# Shaping a nanobody against methylenetetrahydrofolate reductase

The starting design is a 126-residue nanobody that meets its target, methylenetetrahydrofolate reductase from Leptospiraceae, mostly through its CDR3 loop. Every structure and every verdict on binding here is a computational prediction, not a measurement.

Target sequence: MNQILLEVIPRDVQTLLSEVSFVKNNFSQISGINIPDLLRFETRSWVAASKIQNVFPNVIPHLRAIDFDLDHCGHIIEFLQKNSISSVVVIKGDPPTDMSQKVYPTTSIKLIKKLKKEMSSLKVYAAVDQYRSGIKDEFDYIEMKIDAGADGFLTQPFFDLRLIHIFTEKLRGKEVYIGISPVTNEKSQSYWESRNRAYFPRDFQLTMDWNVQFAKEVIDYCSKNHFNMYLMPIRIPLETYLRGIFK

Starting nanobody: EVQLVESGGGLVQPGGSLRLSCAASGRTSGTDAMAWFRQAPGQEREFVAGIDVGTGTTLYADSVRGRFTNSRDNSKNTLYLQMNSLRAEDTAVYYCAAVEELFPGTVLDAEFYDYWGQGTLVTVSS

Predicted complex (target, then binder):
């Protein structure tokens, strides 16, 4: 059975618990939660994961490699062990806009290696960014992450099933969470196009119905081809989106 | 819908102070961020100061850091901008903005704010 995660922003512990409990009680098709590490919030992704892991068996906090000094990162390893966090996603991370936190020359490759060395049973996922570079270059990065010990991957959101097919062809047999995000307004589309260089197909429409139908098509594809997926709803009525997909 | 109304603008001498207020009304629960932007004649809007509504964390443009203080009164749904040591280059229309869900890394970008006030003019002149 494929996993379907919901990405939930850890605004604060109380809000997080309320949203996660609502999802658990109303949408049994959501099998887990992935949690970005957003610097403008006090609640770090791994702290958030420790607070909700008794609600969902599959919780995946994001770790920003740039935030960790590999010579002095025992605290994160101890936290993961003490709280029995079994999975993480390692991303590079962007420097904070106001430079409010120290950054380190730690790459995602280096952090993946460190985590797998110190916690061999930890599942360490890596990021795929299908928009960052040429397809060949991205697959070279994927191979480097596999060599570093990555157990699987999470992608950036896709908006075109044809592009999903292209990437998943070379990812068969690997554990991959295919990302999708509903886009129902021009500002959201502008964000994905300008910040992530995301590709929107010619038949794309800024409607809930198009986005719900796309999600259903991706769910069907992932089920038939043994891929996992995650939903990244932002700037959207969450309950309406999930009901359109699952009810 | 969130409605934003600014007040407190006016004429002030260099070195003076003003306090701007932005009263928020409507559906203000669930707002991720509020911010002040300003626009001088012939220029694009620029970020001045922002606040994460949930944590109270504030961010400042380099040009105002140490002179301006951004704060929020949650009980009144009001954002304040205390402007001290005002300079001629601070002359602008000041806008309050809010957004329910802010995309990561876009706090400085006016494009990604959904709700805007009408603006209040601040003139710094002798």
């Amino acid at each position: 059975m494929n996993q379907i995660l919901l990405e939930v922003i850890p605004r604060d512990v109380q809000t997080l618990l309320s949203e996660v409990s609502f999802v658990k009680n109303n949408f049994s098709q959501i099998s887990g939660i992935n949690i970005p590490d957003l610097l403008r919030f006090e609640t770090r992704s791994w702290v958030a994961a420790s607070k909700i892991q008794n609600v969902f068996p599959n919780v995946i906090p994001h770790l920003r490699a740039i935030d960790f000094d590999l010579d002095h990162c025992g605290h994160i390893i101890e936290f993961l062990q003490k709280n029995s966090i079994s999975s993480v996603v390692v991303i590079k991370g962007d420097p904070p806009t106001d430079m409010s936190q120290k950054v380190y020359p730690t790459t995602s490759i280096k952090l993946i290696k460190k985590l797998k060395k110190e916690m061999s049973s930890l599942k360490v996922y890596a990021a795929v960014d299908q928009y960052r570079s040429g397809i060949k270059d991205e697959f070279d990065y994927i191979e480097m992450k596999i060599d570093a010990g990555a157990d699987g991957f999470l992608t950036q959101p896709f908006f075109d099933l044809r592009l999903i097919h292209i990437f998943t062809e070379k990812l068969r047999g690997k554990e991959v969470y295919i990302g999708i995000s509903p886009v129902t307004n021009e500002k959201s589309q502008s964000y994905w196009e300008s910040r992530n260089r995301a590709y929107f197909p010619r038949d794309f429409q800024l409607t809930m119905d198009w986005n719900v139908q796309f999600a259903k098509e991706v769910i069907d594809y992932c089920s038939k081809n043994h891929f996992n997926m995650y939903l990244m709803p932002i700037r959207i009525p969450l309950e309406t989106y999930l009901r359109g997909i699952f009810k | 819908e969130v409605q934003l109304v600014e007040s407190g603008g006016g004429l002030v001498q260099p070195g003076g102070s003003l306090r701007l207020s932005c009263a928020a009304s409507g559906r203000t629960s669930g707002t991720d961020a509020m911010a002040w932007f300003r626009q001088a004649p012939g220029q694009e809007r620029e970020f001045v100061a922002g606040i994460d509504v949930g944590t109270g964390t504030t961010l400042y443009a380099d040009s105002v850091r140490g002179r301006f203080t951004n704060s929020r009164d949650n009980s009144k749904n009001t954002l304040y901008l205390q402007m001290n040591s005002l300079r001629a280059e601070d002359t602008a229309v000041y806008y309050c903005a809010a957004v329910e869900e802010l995309f990561p890394g876009t706090v400085l970008d006016a494009e990604f704010y959904d709700y805007w006030g009408q603006g209040t003019l601040v003139t710094v002149s002798s």

Residues are numbered sequentially along each chain, without an antibody numbering scheme. The target presents a basic surface made of Arg11, Arg40, Lys187, Arg195 and Arg235. The nanobody meets it with acidic residues: Asp32 in CDR1, Asp52 in CDR2, and Glu101, Asp109 and Asp114 in CDR3. Among these salt bridges, its Phe103 rests against the target's Ser188, Tyr191, Ile234 and Arg235.

Each design below is made from the best design so far and compared with it. All mutations are in the nanobody.

## Arginine at 30, leucine at 101

The first design has arginine in place of Gly30, a CDR1 residue with no steady target contact, and leucine in place of Glu101. That glutamate forms a salt bridge with the target's Arg11, lies against Ile234 and Arg235, and hydrogen-bonds to Arg235.

By the model, this design is less likely to bind, so the starting design stays. No reliable pose emerges. Adding a positive charge and removing a negative one may be costly against a basic surface.

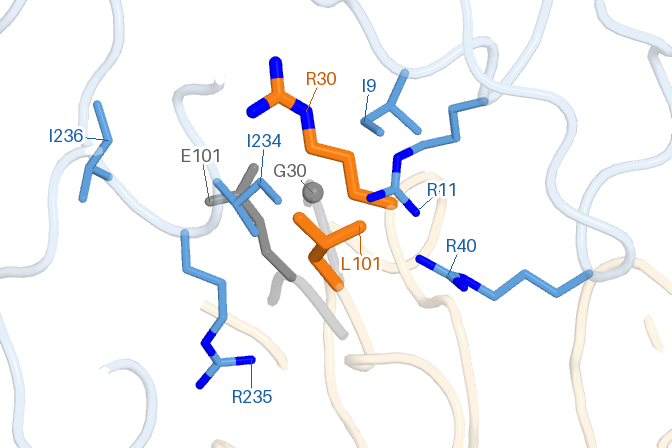
Arginine at 30 and leucine at 101 near the target's Arg11, Ile234 and Arg235, with old side chains gray, new ones orange and target residues blue. The close-ups each come from a single predicted structure, whose polar contacts are dashed; the text counts only contacts that most of the models share.

## Tyrosine at 52 and 103

Tyrosine goes in place of both Asp52, which pairs with the target's Arg40, and Phe103, which sits against Ser188, Tyr191, Ile234 and Arg235.

The model finds this design far more likely to bind, and both mutations are carried forward. Tyr52 lies against Arg40 instead of forming a salt bridge. Tyr103 keeps the phenylalanine's contacts, reaches the target's Trp192 and hydrogen-bonds to Ser188. The backbone of the nanobody's Leu102 also gains a hydrogen bond to Arg40. Aromatic rings pack well on arginine, and a hydroxyl suits a neighboring serine, so either mutation could explain the gain.

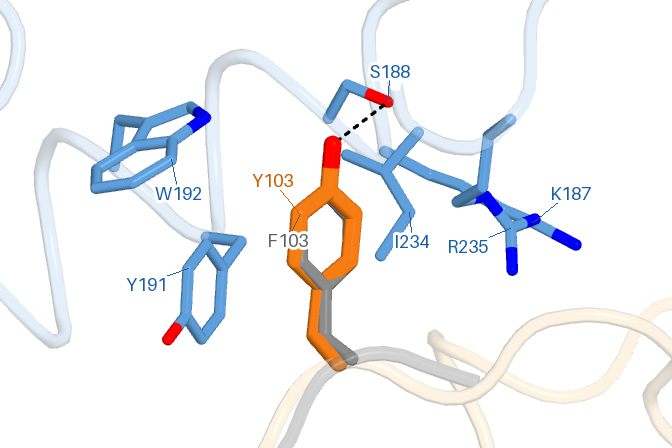
Tyrosine in place of Phe103, among the target's Ser188, Tyr191, Trp192, Ile234 and Arg235.

## Valine at 58, serine at 109

Next come valine in place of Thr58, a CDR2 residue that only grazes the target's Asp98, and serine in place of Asp109, which forms a salt bridge with Arg195.

Binding becomes less likely in the model, and neither mutation is kept. Val58 remains marginal, while Ser109 has no lasting contact. The lost charge pair is the more plausible cause.

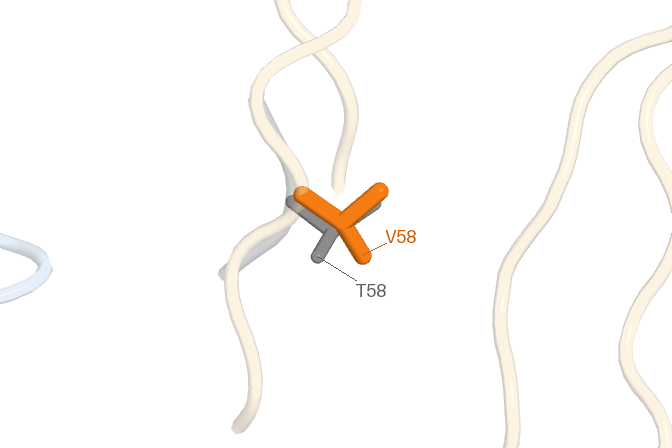
Valine in place of Thr58, with no target residue near enough to be drawn.

## Leucine at 58, isoleucine at 59

This design carries leucine in place of Thr58, at the fringe of the target's Asp98, and isoleucine in place of Leu59, which rests on Thr97 and Asp98.

It is about as likely to bind as before, by the model, so the best design so far stands. Both new side chains only brush the target. Since looser contact at 59 has no apparent cost here, this edge of the interface probably contributes little.

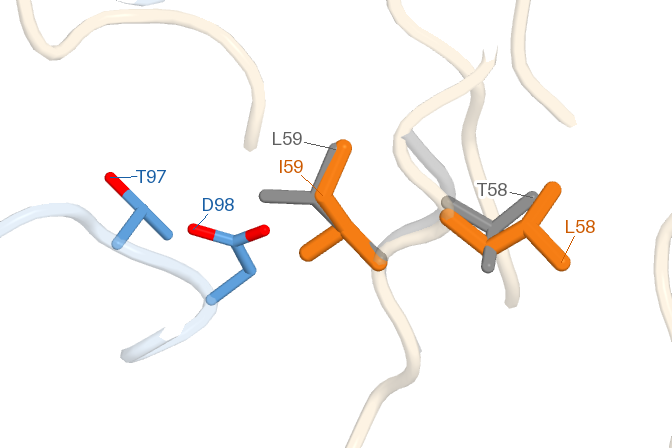
Leucine at 58 and isoleucine at 59 beside the target's Thr97 and Asp98.

## Aspartate at 101, serine at 105

Here aspartate stands in place of Glu101, the partner of the target's Arg11, Ile234 and Arg235. Serine stands in place of Gly105, whose backbone hydrogen-bonds to Arg195.

The model rates the pair far less likely to bind, and it is dropped. With no dependable pose, the reasons are conjecture. Aspartate keeps the charge but has a shorter reach, and serine may disturb a loop shape that relies on glycine's flexibility.

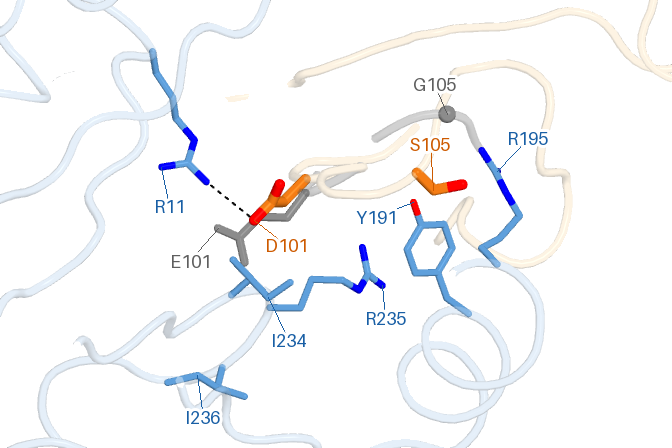
Aspartate at 101 and serine at 105, with the target's Arg11, Tyr191, Arg195, Ile234 and Arg235.

## Serine at 103, tyrosine at 105

Serine in place of Tyr103 removes the ring that contacts the target's Ser188, Tyr191, Trp192, Ile234 and Arg235. It comes with tyrosine in place of Gly105, the backbone partner of Arg195.

Predicted binding is far less likely, and the design is set aside. The model cannot place it with confidence. Serine is probably too small to fill the space at 103, and a ring at 105 may crowd the loop. Both designs that replace Gly105 fare badly, though each carries a second mutation.

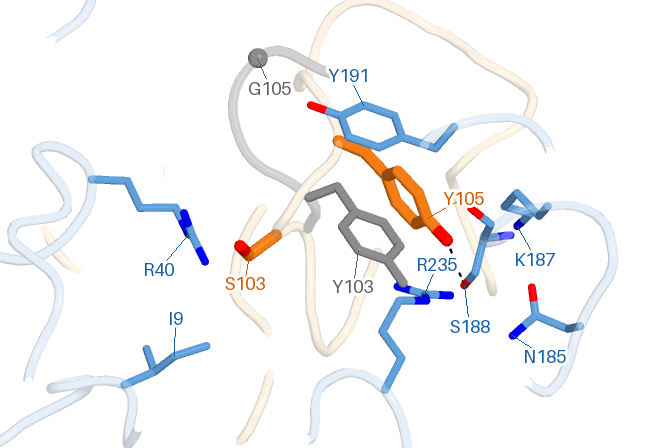
Serine at 103 and tyrosine at 105, with target residues including Arg40, Ser188, Tyr191 and Arg235.

## Arginine at 30 and leucine at 101, alongside the tyrosines

The first pair returns, now with Tyr52 and Tyr103 present: arginine in place of Gly30, which here skims the target's Arg11, and leucine in place of Glu101, which bridges to Arg11 and contacts Ile234 and Arg235.

This time the model judges the design more likely to bind, and it becomes the best design so far. Leu101 nestles against Ile9, Ile234 and Arg235 and keeps a backbone hydrogen bond to Arg235. Arg30 forms a salt bridge with the target's Glu19. It also lies against Arg11, despite their like charges, and hydrogen-bonds to it through the backbone. The nanobody's Asp32 loses its bridge to Arg11.

Leucine plausibly suits the two isoleucines better than glutamate does. The tyrosines may steady the pose enough for this exchange to pay, which shows how a mutation's effect can depend on its background.

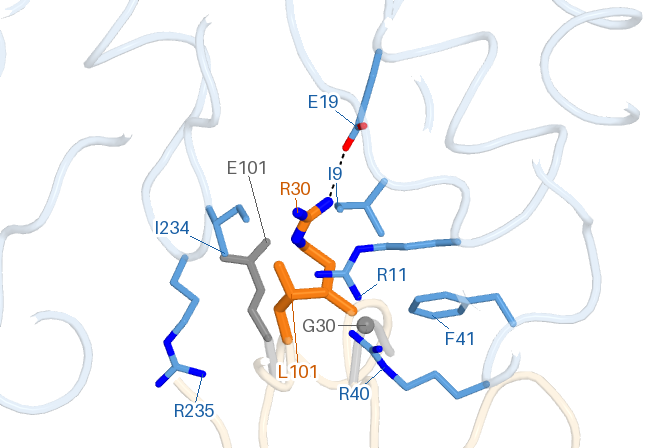
Arginine at 30 and leucine at 101, with the target's Ile9, Arg11, Glu19, Ile234 and Arg235.

## Tyrosine at 32, valine at 106

This design puts tyrosine in place of Asp32, which forms a salt bridge with the target's Arg40 and touches Phe41. It also puts valine in place of Thr106, which leans on Tyr191.

By the model it is far less likely to bind, and both mutations are discarded. No convincing pose is found. With Asp52 already gone, tyrosine at 32 removes the remaining acidic partner of Arg40, which may be the problem. Valine matches threonine in size but lacks its hydroxyl and could share the blame.

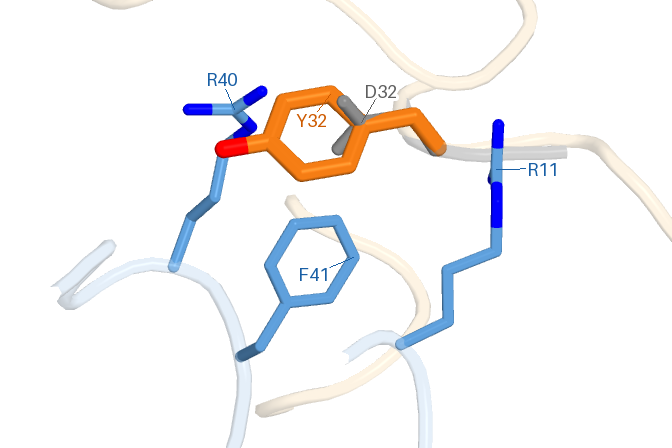
Tyrosine in place of Asp32, laid onto the earlier design's pose near the target's Arg11, Arg40 and Phe41.

## Phenylalanine at 113, asparagine at 114

At the end of CDR3, phenylalanine goes in place of Tyr113, whose backbone hydrogen-bonds to the target's Lys187. Asparagine goes in place of Asp114, which pairs with Lys187 and Arg235.

Although the shapes hardly change, the model considers binding far less likely, and the pair is rejected. The pose becomes uncertain. Phenylalanine could still make a backbone bond, whereas neutral asparagine cannot make salt bridges, so suspicion falls mainly on position 114.

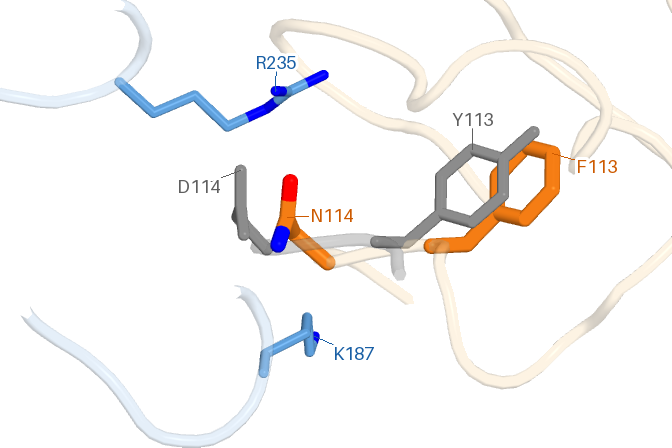
Phenylalanine at 113 and asparagine at 114 beside the target's Lys187 and Arg235.

## Alanine at 59, tyrosine at 112

The mutations are alanine in place of Leu59, which contacts the target's Thr97 and Asp98, and tyrosine in place of Phe112, which lies against Lys187 and Tyr191.

This design comes out less likely to bind in the model and is not kept. Ala59 retains only Asp98, and Tyr112 only Tyr191. The nanobody's Tyr52 and Thr57 pick up the target's Met99, but its Leu102 stops packing on Arg40 and its Pro104 leaves Tyr191. The interface seems to shift at the expense of CDR3.

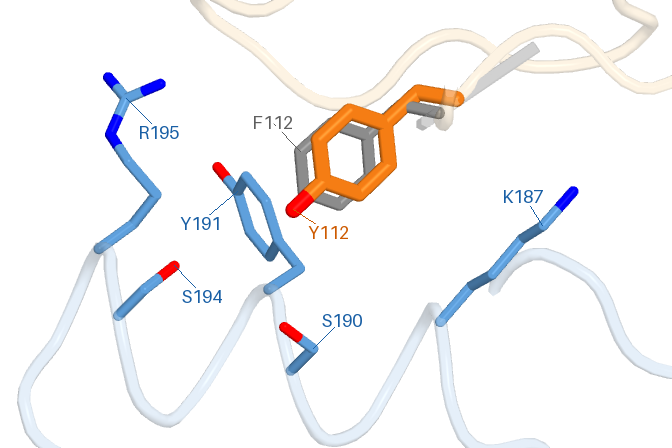
Tyrosine in place of Phe112, near the target's Lys187, Ser190 and Tyr191.

## Glycine at 30, glutamate at 52

Glycine in place of Arg30 removes the side chain that meets the target's Arg11 and Glu19. Glutamate in place of Tyr52 replaces the ring on Arg40.

The model makes this design far less likely to bind, leaving the best design so far unchanged. It yields no trustworthy pose. Glutamate could in principle pair with Arg40, but the result fits the idea that ring packing is worth more than charge at 52. The loss of Arg30 may also contribute.

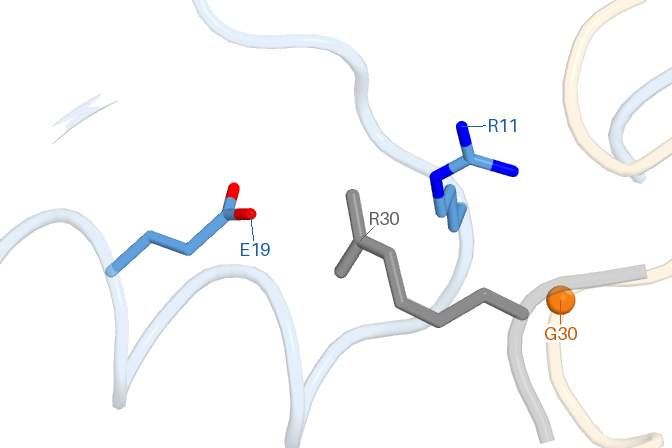
Glycine in place of Arg30, with the target's Arg11 and Glu19.

## Glycine at 30, phenylalanine at 103

Glycine in place of Arg30, the partner of the target's Arg11 and Glu19, now comes with phenylalanine in place of Tyr103, which hydrogen-bonds to Ser188 and touches Trp192 among other neighbors.

The predicted likelihood of binding is essentially unchanged, and Arg30 and Tyr103 stay. Gly30 still makes the backbone hydrogen bond to Arg11. Phe103 loses the Ser188 hydrogen bond and Trp192 but keeps the other packing. Unless the two effects cancel, neither the arginine side chain nor the hydroxyl is essential. That points to Tyr52 and Leu101 as likelier sources of the earlier gains.

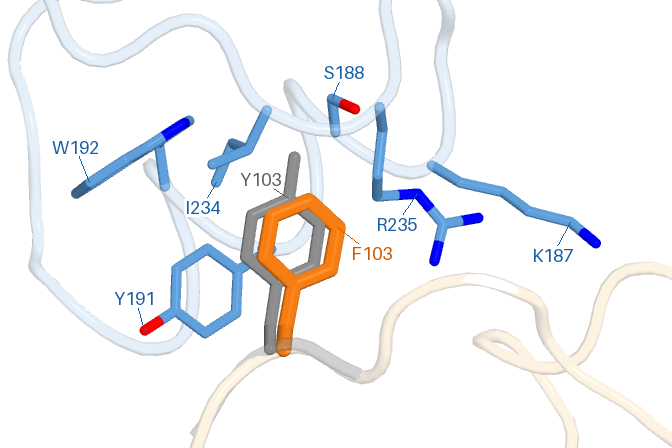
Phenylalanine in place of Tyr103, among the target's Ser188, Tyr191, Trp192, Ile234 and Arg235.

## Lysine at 30, methionine at 106

This design has lysine in place of Arg30, which contacts the target's Arg11 and Glu19, and methionine in place of Thr106, which rests on Tyr191.

Binding is far less likely by the model, so neither is adopted. Lys30 keeps only the backbone bond to Arg11. Met106 touches both Tyr191 and Arg195, but the salt bridges from the nanobody's Asp109 to Arg195 and Asp114 to Lys187 disappear, as does Leu102's packing on Arg40. Since glycine seems tolerable at 30, the longer methionine may be displacing CDR3, though a penalty from lysine cannot be excluded.

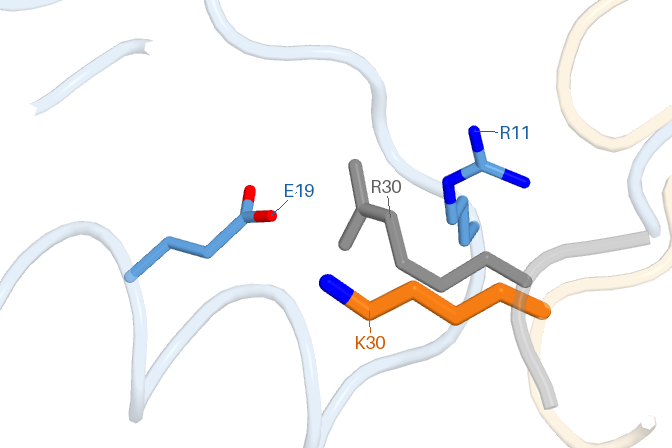
Lysine in place of Arg30, with the target's Arg11 and Glu19.

## Glycine at 30, methionine at 103

Glycine in place of Arg30 again removes the side chain beside the target's Arg11 and Glu19. Methionine goes in place of Tyr103, whose ring spans Ser188, Tyr191, Trp192, Ile234 and Arg235.

The model finds the design less likely to bind, and it is passed over. Gly30 keeps its backbone bond. Met103 holds Tyr191, Ile234 and Arg235 but loses Ser188 and Trp192. The nanobody's Tyr113 and Asp114 lose their bonds to Lys187, despite new contacts from its Thr57 and Pro104. This design differs from the one with Gly30 and Phe103 only at 103, so the comparison suggests that an aromatic ring fills this site better than a flexible chain.

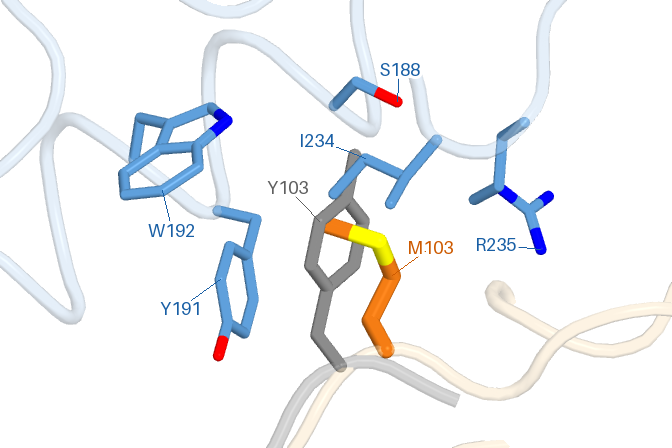
Methionine in place of Tyr103, with the target's Ser188, Tyr191, Trp192, Ile234 and Arg235.

## Valine at 31, glutamate at 104

Valine goes in place of Thr31, a CDR1 residue without steady target contact, and glutamate in place of Pro104, which lies against the target's Tyr191.

By the model, this design is more likely to bind, and both mutations are kept. Glu104 forms a salt bridge with Arg40, packs against Leu38 and makes a backbone hydrogen bond to Tyr191. The neighboring Tyr103 trades contact with Ile234 for Lys187. Val31 stays clear of the target, so the new charge pair is the likelier explanation, although neither mutation is tested alone.

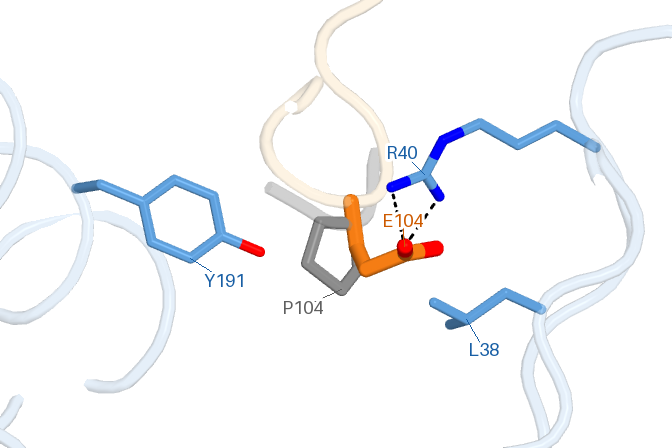
Glutamate in place of Pro104, with the target's Leu38, Arg40 and Tyr191.

## The resulting nanobody

The best design overall carries Arg30, Val31, Tyr52, Leu101, Tyr103 and Glu104. The model rates it far more likely to bind than the starting design, with moderate confidence in the interface.

Final nanobody: EVQLVESGGGLVQPGGSLRLSCAASGRTSRVDAMAWFRQAPGQEREFVAGIYVGTGTTLYADSVRGRFTNSRDNSKNTLYLQMNSLRAEDTAVYYCAAVELLYEGTVLDAEFYDYWGQGTLVTVSS

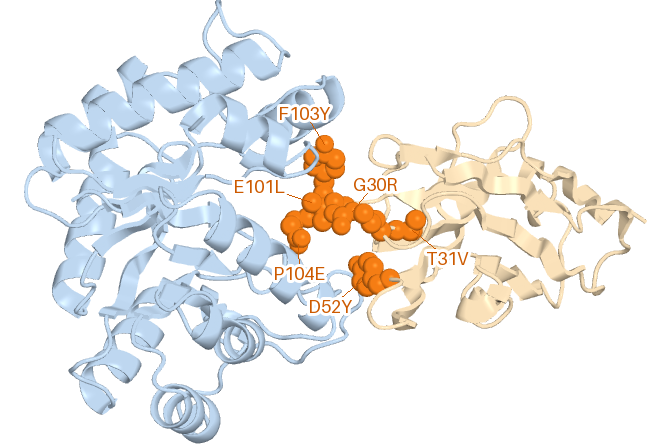
The final complex, with the target pale blue, the nanobody pale orange and the side chains that differ from the start as orange spheres.

## What this target wants from a binder

The predictions favor a mix of charge pairing and packing, supplied mainly by CDR3. Around the target's Arg40, they favor acids at nanobody positions 32 and 104 and a tyrosine at 52. Against the target's Tyr191 and Arg235, they favor an aromatic ring at 103, either tyrosine or phenylalanine. Leucine at 101 suits the target's Ile9 and Ile234, though its design improves only with the tyrosines present. Aspartate at 114 is favored for the target's Lys187. Aspartate at 109 also seems worth keeping, although its bridge to Arg195 is not among the final contacts.

The predictions disfavor designs that remove the charge at 32, 109 or 114, lose the ring at 52 or 103, or replace Gly105 or Thr106. Positions 30, 58 and 59 tolerate some change, though designs with lysine at 30 or alanine at 59 fare worse. Because mutations come in pairs throughout, most of these single-position preferences remain inferences.